The starting design is an antibody Fv, modelled with loops from both chains resting against a DUF4326 domain-containing protein from Alphaproteobacteria. All structures and binding effects described here are computed predictions, not measurements.

Target: MTPSPNTGLNDGVLEKPRRVQLSRRKGWRMPENTVSVARPNRFGNPYPIGREGPLERVASDAEGAVGFFRAMMGDPELRAEAGYPDLEIIARELRGKNLACWCRLGDWCHADVLLELANTPKGTPHEEC

Starting design: VH: EVQLVESGGGLIQPGGSLRLSCAASGLTLRKLDISWVRQAPGKGLEWVSVIFAAGETLYADSVKGRFTISRDNSKNTLYLQMNSLRAEDTAVYYCARMPYERDSWGQGTLVTVSS VL: DIQMTQSPSSLSASVGDRVTITCQASQDISYALNWYQQKPGKAPKLLIYDADKLQTGVPSRFSGSGSGTDFTFTISSLQPEDIATYYCQQDYNYPYTFGQGTRLEIK

The predicted pose of the binder on its target:
């Protein structure tokens, strides 16, 4: 009888980079091979909840904020206007690294978009600009 | 062609106030992050403040509570309101777009804080 | 805050010389290191970004290398127009911080 996926092996570090939740708890330390992508780091999401995003729209929740981030990452001009690092820089700096942010694990976070973009090694060798 | 033009510098006494302006052309300030960076005479460069496209602001600790960055999108102009000025605020002030490959700077405006 | 320590503070070299300037960050900043040139009375000009990427329009005699905490800027063959002060700058986190500068002069 195999356990459910929710109770199975949790060794994603062995297979691929993961999200890490930042903490201010005394004694907490950044894991090895981990980079913060929380604001104000250069890889922070420029579209926080409650602020104007692309096309003069305001995200009302985390899913909306991540949606704006994904839209920016798919549009080279929005990315350049926001001053966000291009895909080559994201790949060089974030590939193979765990990405840390304040978002709770399991909540919407732009770090999941960055993990996807930085670690796409196959099948689709380029993104249209 | 992108241009950033600072103005509003001058001589002011300690404790005084001054507002700097940065008029932009060839780019739309509402869509991007813009910083103020300063350079004291004969010294290096110091980042002062940024306003993000989304409107959030950050400040260097040396100016927090005294300086306010803002922009007027209808005039495509960035501002720096400087209050409670001190002698150590004497510098050339630049407005700068500091995304790495689209980096762009104005010519600077001199602020002198002296008795 | 991330401190940037730049060496040397000043340097004299002859036209045609290879010039090397170093920059050390107080913590790992990956490749988030830029090099600026500033001539007297002018705004800084970006030469190198993301440690080793040459800005458009910058001559190929300028180059950068390094990652993590130790970075190097090189002029392969010094030209008279390269007289300037050079700054490293990190954009890993705010506040963005600069090295103290290296004044380069011709002998």
């Amino acid at each position: 009888m195999t356990p459910s996926p929710n109770t199975g092996l949790n060794d994603g570090v062995l297979e691929k980079p993961r999200r890490v939740q930042l903490s201010r708890r005394k004694g907490w330390r950044m894991p090895e091979n981990t980079v913060s992508v929380a604001r104000p780091n250069r890889f922070g999401n420029p579209y926080p909840i409650g602020r104007e995003g692309p096309l003069e729209r305001v995200a009302s929740d985390a899913e909306g904020a991540v949606g704006f981030f994904r839209a920016m990452m798919g549009d080279p001009e929005l990315r350049a206007e926001a001053g966000y690092p291009d895909l080559e820089i994201i790949a060089r700096e974030l590939r193979g690294k765990n990405l840390a942010c304040w978002c709770r694990l399991g909540d919407w976070c732009h770090a999941d978009v960055l993990l996807e973009l930085a670690n796409t090694p196959k099948g689709t060798p380029h993104e249209e600009c | 062609e992108v241009q950033l033009v600072e103005s509003g510098g001058g001589l002011i006494q300690p404790g005084g106030s001054l507002r700097l302006s940065c008029a932009a052309s060839g780019l739309t300030l509402r869509k991007l992050d813009i910083s103020w960076v300063r350079q004291a005479p004969g010294k290096g460069l110091e980042w002062v403040s940024v306003i993000f496209a989304a409107g959030e602001t950050l400040y260097a600790d040396s100016v927090k509570g005294r300086f306010t960055i803002s922009r007027d999108n209808s005039k495509n102009t960035l501002y720096l309101q400087m209050n409670s000025l001190r002698a150590e605020d004497t510098a050339v002030y630049y407005c700068a777009r500091m995304p790495y490959e689209r980096d762009s700077w104005g010519q600077g405006t001199l602020v002198t804080v002296s008795s | 805050d991330i401190q940037m320590t730049q060496s040397p503070s000043s340097l004299s070299a002859s036209v045609g010389d290879r010039v090397t300037i170093t920059c050390q960050a107080s913590q790992d900043i990956s490749y988030a290191l830029n090099w600026y040139q500033q001539k007297p009375g002018k705004a800084p000009k970006l030469l190198i970004y993301d440690a080793d990427k040459l800005q458009t329009g910058v001559p190929s005699r300028f180059s950068g290398s390094g990652s993590g905490t130790d970075f190097t800027f090189t002029i392969s063959s010094l030209q008279p127009e390269d007289i300037a002060t050079y700054y490293c700058q990190q954009d890993y986190n705010y506040p963005y911080t600069f090295g103290q500068g290296t004044r380069l002069e011709i002998k």

Binder residues carry H: or L: for the heavy or light chain and are numbered sequentially along each; target residues have no prefix.

The interface is rich in salt bridges. H:E56 pairs with target R39, L:D50 and L:D91 with R42, and L:D52 with R92. With the charges the other way round, H:R30 pairs with target E56, H:R102 with E77, and L:K53 with E88. Among the nonpolar contacts, H:Y100 lies against Y84, P85 and I89. This design is the first lead.

## Candidate 1: L:D50Q

If L:D50Q is introduced, the predicted verdict for binding is severe impairment. In CDR-L2, the aspartate pairs with R42, touches I89 and makes a backbone hydrogen bond to R92, though it also sits near the like-charged E93. The variant has no reliable pose, so its contacts are unknown. Neutral glutamine probably loses more at R42 than it gains by easing repulsion from E93. The lead is unchanged.

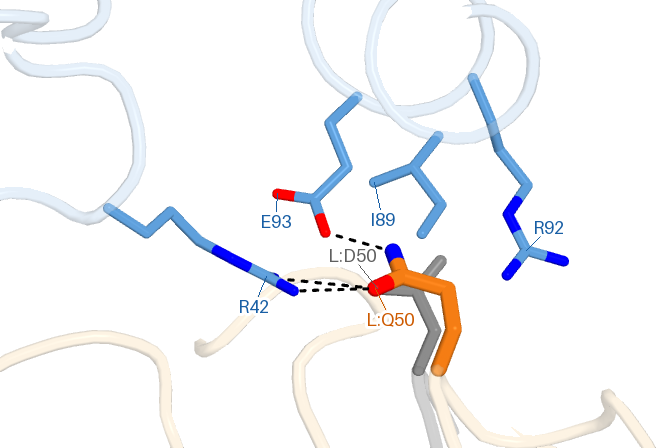
L:D50Q beside R42, I89, R92 and E93, with the old side chain gray, the new one orange and target residues blue. Dashes in these pictures mark polar contacts in a single prediction; the description keeps to bonds found in a majority of the models.

## Candidate 2: L:A32E/L:Y49W

The predicted affinity conferred by L:A32E/L:Y49W trails far behind that of the current lead, and both mutations are dropped. L:A32 in CDR-L1 rests against R42, while framework residue L:Y49 makes no consistent target contact. Glutamate near an arginine looks attractive, but R42 already has acidic partners, and another may crowd or repel them. Tryptophan adds bulk too. With no dependable pose and neither mutation tested alone, the cause stays open.

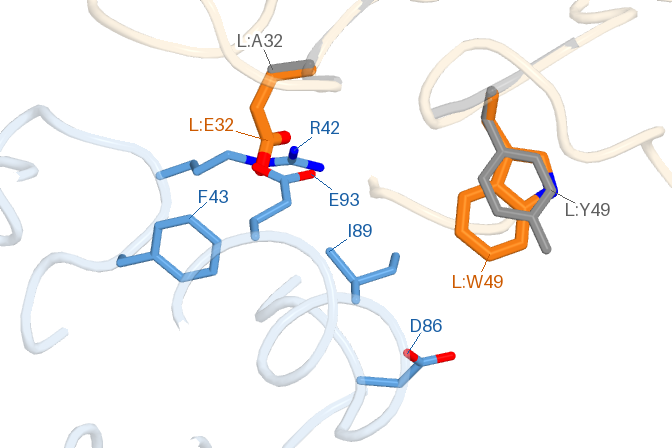
L:A32E/L:Y49W laid onto the earlier design's pose, near target R42, F43, D86, I89 and E93.

## Candidate 3: H:R102L

One would expect the H:R102L variant to bind far more weakly than the current lead. This CDR-H3 arginine reaches a target helix, pairing with E77 and lying against A80. Leucine could offer nonpolar contact but cannot replace the charge, which may be why no convincing pose emerges. The arginine stays.

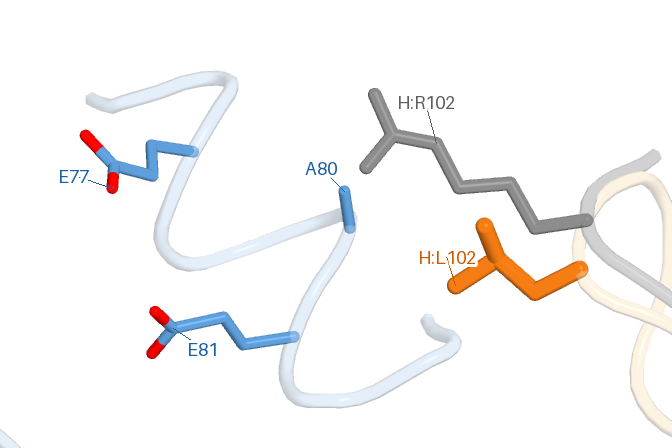
H:R102L with target E77, A80 and E81.

## Candidate 4: H:R30G

With H:R30G, the prediction is impaired binding, though less severely than for the preceding candidates. The CDR-H1 arginine forms a salt bridge with E56 in a target loop. The variant cannot be placed with confidence, but glycine removes the charged side chain and may also loosen the binder's loop. The current lead stands.

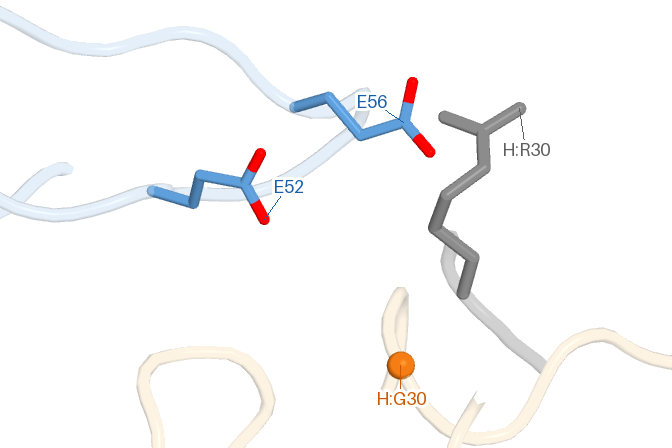
H:R30G with target E52 and E56.

## Candidate 5: L:D52M

The computed affinity with L:D52M falls far below that of the current lead. This CDR-L2 aspartate pairs with R92 on a target helix. Methionine is longer and uncharged, so losing that pairing is a plausible cause, although there is no trustworthy pose to confirm it. The mutation is discarded.

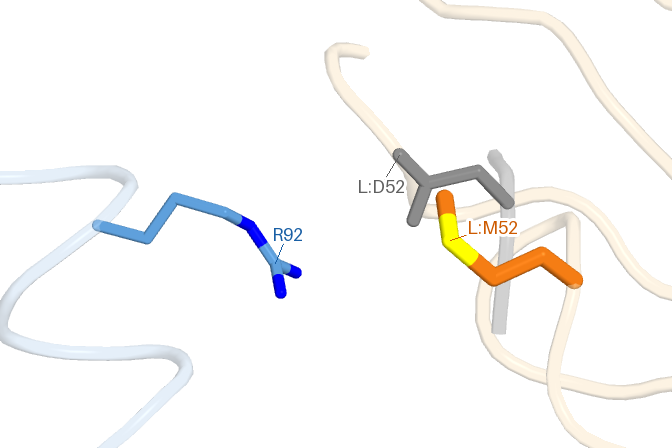
L:D52M with target R92.

## Candidate 6: L:D50Q/L:D52V

The L:D50Q/L:D52V variant is expected to bind much more weakly than the current lead. CDR-L2 gives up the charges that face R42 and R92, and the model settles on no clear arrangement. Because L:D50Q is already very damaging alone, this says little about valine itself. Neither mutation is kept.

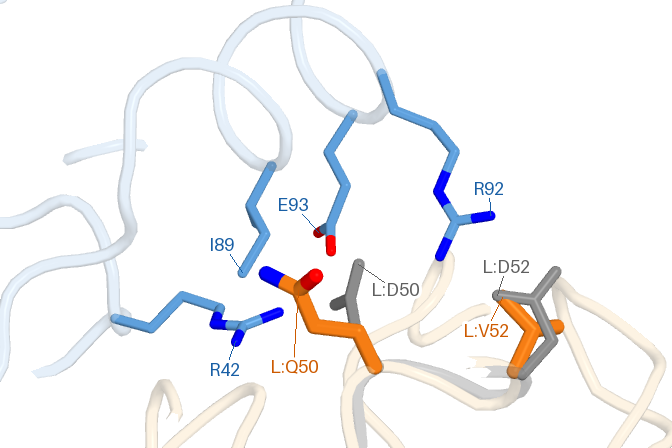
L:D50Q/L:D52V laid onto the earlier design's pose, near target R42, I89, R92 and E93.

## Candidate 7: H:E56I

If H:E56I is introduced, predicted binding suffers greatly. The CDR-H2 glutamate pairs with R39 in a target loop. Branched, nonpolar isoleucine offers that arginine no countercharge, which likely explains the loss, though the variant's pose is unresolved. The starting design remains the lead.

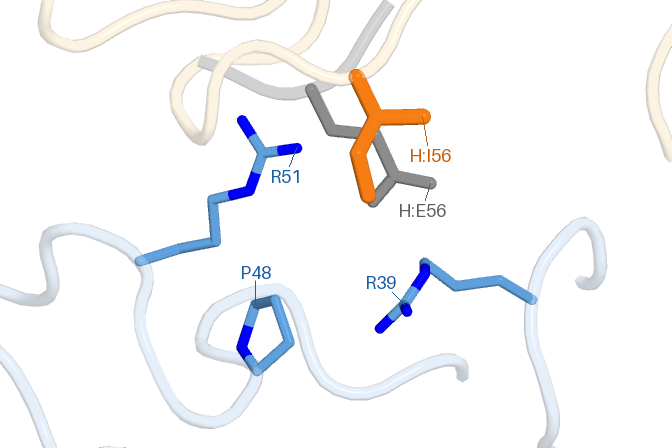
H:E56I with target R39, P48 and R51.

## Candidate 8: H:L32V/L:Y31H

The predicted affinity conferred by H:L32V/L:Y31H far exceeds that of the current lead. In CDR-H1, leucine only grazes E81, whereas the shorter valine sits against it. In CDR-L1, histidine preserves tyrosine's packing with R92 and E93 and adds a hydrogen bond to E93, a job its ring nitrogens suit.

Contacts also shift elsewhere. H:Y100 trades its hydrogen bonds to the backbone of Y84 and D86 for hydrogen bonding to R42, L:Y49 meets I89, and H:P99 leaves G83. The smaller side chains may let the interface settle differently, but neither can be credited alone. Both carry forward in the new lead.

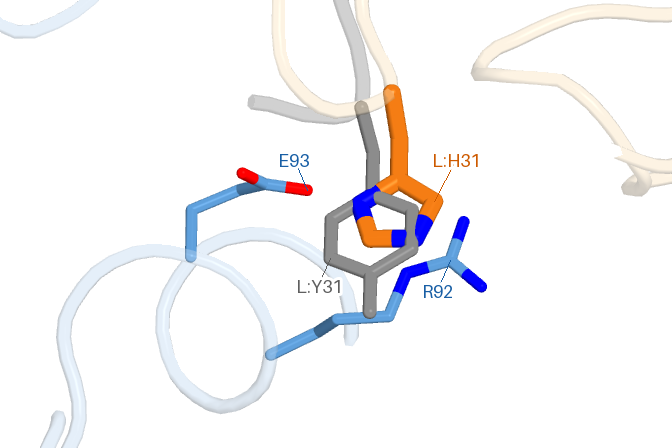
L:Y31H with target R92 and E93.

## Candidate 9: H:A54S/L:Y92D

One would expect H:A54S/L:Y92D to bind far more weakly than the current lead. In CDR-H2, serine retains alanine's packing with P48 and R51 and its backbone hydrogen bond to R51. In CDR-L3, the tyrosine only brushes N41 and R42, while the aspartate makes a backbone-to-backbone hydrogen bond with R42.

These local contacts do not explain the loss. Farther away, H:Y100 stops packing against I89 and L:H31 against E93, which may contribute, even though H:E101 escapes the like charge of D86. Both mutations are dropped.

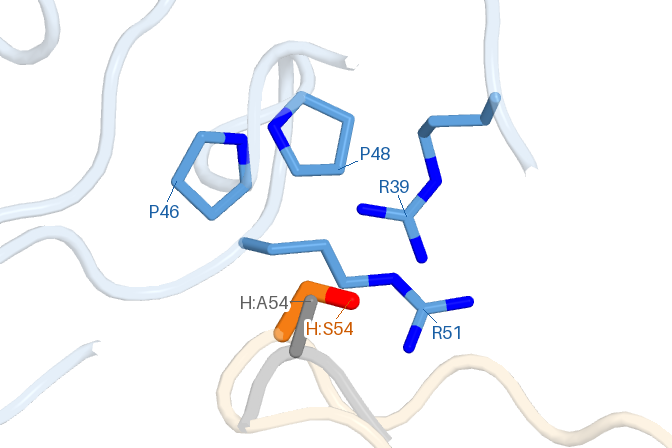
H:A54S with target R39, P46, P48 and R51.

## Candidate 10: H:E56N/L:D52N

Introducing H:E56N/L:D52N brings a large predicted impairment. The acids that pair with R39 and R92 become neutral amides, and no reliable pose results. Asparagine can still hydrogen bond, so polarity alone appears insufficient at one or both sites. The current lead keeps its acids.

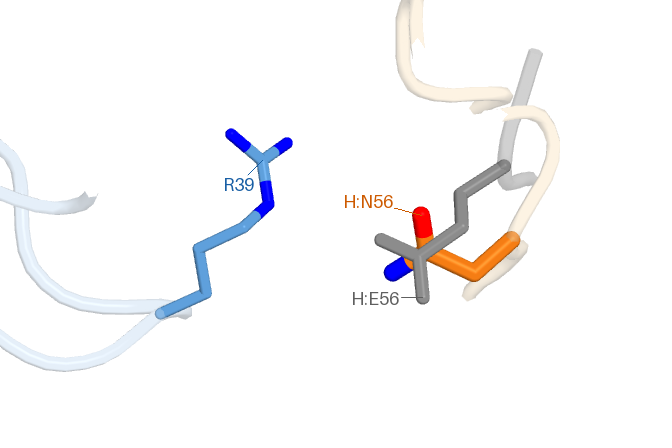
H:E56N with target R39.

## Candidate 11: H:E101D

The modelled affinity with H:E101D falls far short of the current lead's. This CDR-H3 glutamate lies against A80 and near the like-charged D86. Aspartate, one methylene shorter, loses A80 but stays close to D86. The H:Y100 hydrogen bond to R42 and the H:R102 salt bridge to E77 also disappear.

In exchange, H:K31 pairs with E81, H:R97 bonds to the A80 backbone, and H:P99 returns to G83. These gains apparently do not compensate, so even a conservative mutation can be costly. Glutamate stays.

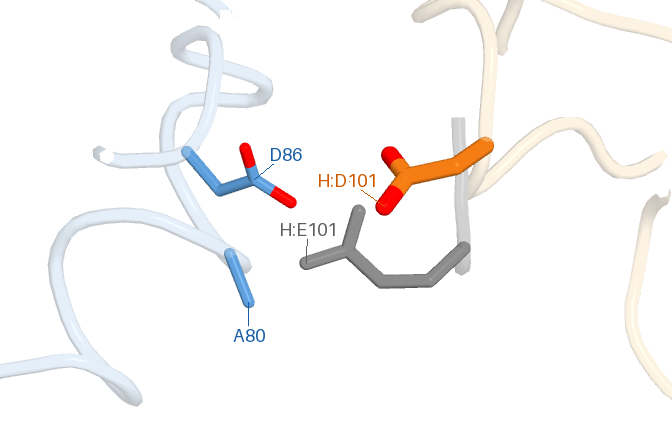
H:E101D with target A80 and D86.

## Candidate 12: H:A54D

One would expect the H:A54D variant to bind more tightly than the current lead. Aspartate keeps alanine's contact with P48 and its backbone hydrogen bond to R51, and now forms salt bridges with R39 and R51. Placing a negative charge by these loop arginines is the likely benefit. In addition, H:A53 meets P54, H:R102 meets E81, and H:E101 is no longer close to D86. This candidate becomes the lead.

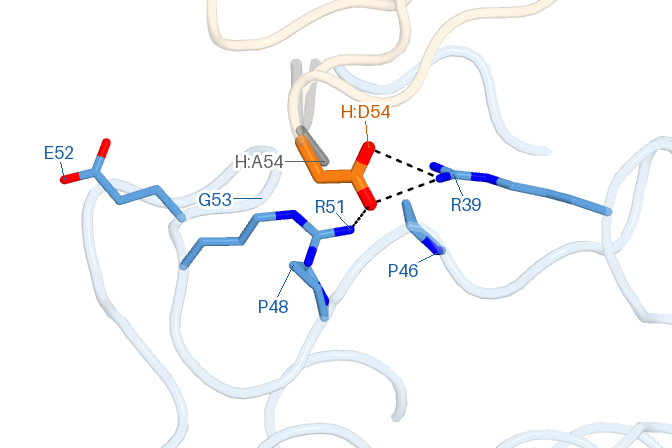
H:A54D with target R39, P48, R51 and neighboring residues.

## Candidate 13: H:E56K/L:A32I

If H:E56K/L:A32I is introduced, the computed verdict is severe impairment. Lysine puts a positive charge where glutamate paired with R39, and isoleucine adds bulk where alanine fits against R42. Repulsion and crowding are both plausible, but the pose is uncertain and their effects cannot be separated. Neither mutation is retained.

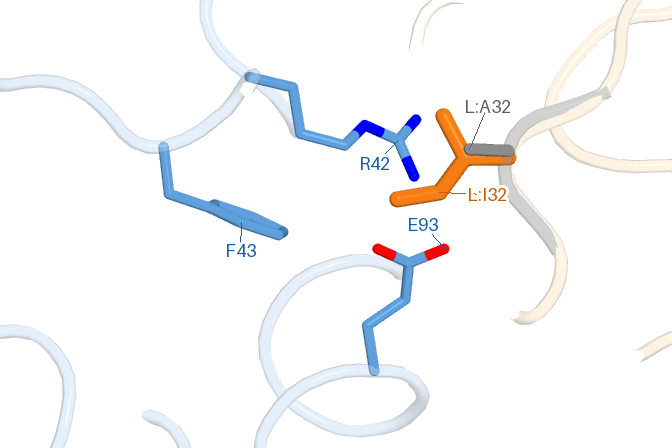
L:A32I laid onto the earlier design's pose, near target R42, F43 and E93.

## Candidate 14: H:K31R

The predicted affinity conferred by H:K31R about equals that of the current lead. The CDR-H1 lysine only skims target P54, E56, E81 and A82. Arginine rests on P54 and pairs with target E56, while H:R102 loses its contact with E81. The new salt bridge may add little because H:R30 already engages the same glutamate. The lead keeps its lysine.

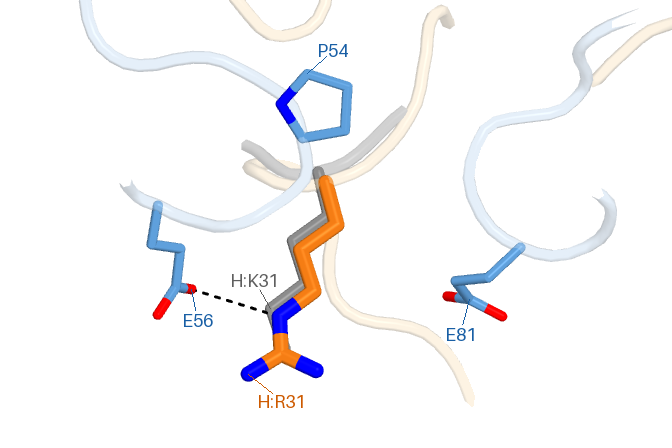
H:K31R with target P54, E56 and E81.

## The final design and what the target wants

The best design overall is candidate 12, which carries H:L32V/H:A54D/L:Y31H and is predicted to bind far better than the start, with a confidently modelled interface.

Final design: VH: EVQLVESGGGLIQPGGSLRLSCAASGLTLRKVDISWVRQAPGKGLEWVSVIFADGETLYADSVKGRFTISRDNSKNTLYLQMNSLRAEDTAVYYCARMPYERDSWGQGTLVTVSS VL: DIQMTQSPSSLSASVGDRVTITCQASQDISHALNWYQQKPGKAPKLLIYDADKLQTGVPSRFSGSGSGTDFTFTISSLQPEDIATYYCQQDYNYPYTFGQGTRLEIK

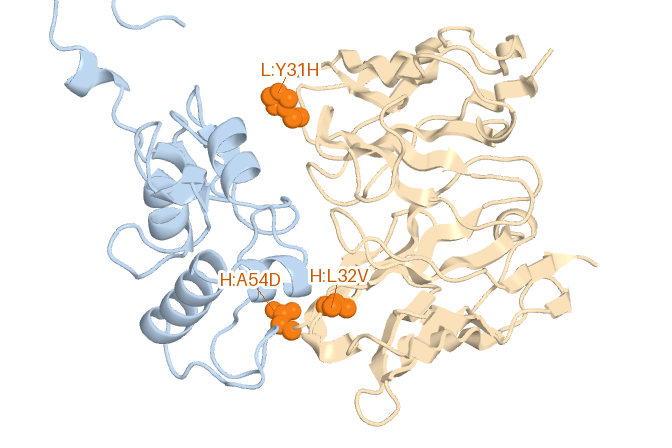
The final complex, with the target pale blue, the binder pale orange and the side chains of H:L32V/H:A54D/L:Y31H as orange spheres.

The predictions favor acidic side chains facing the target's arginines: H:D54 at R39 and R51, H:E56 at R39, L:D50 and L:D91 at R42, and L:D50 and L:D52 at R92. They also favor arginines facing its glutamates, with H:R102 at E77 and H:R30 at target E52 and E56.

Around these charges, H:Y100 supplies packing against P85 and I89, and CDR-L3 hydrogen bonds along P40, N41 and R42, though no candidate tests these roles in isolation. H:V32 and L:H31 are favored as a pair, and H:E101 is preferred to the shorter aspartate, perhaps because it reaches A80.

The changes to avoid, by these predictions, are neutralizing or reversing an established charge pair and possibly enlarging L:A32, which is only tested alongside other mutations. A new salt bridge is no guarantee of improvement; it looks most useful where, as with H:D54, it leaves the surrounding contacts intact.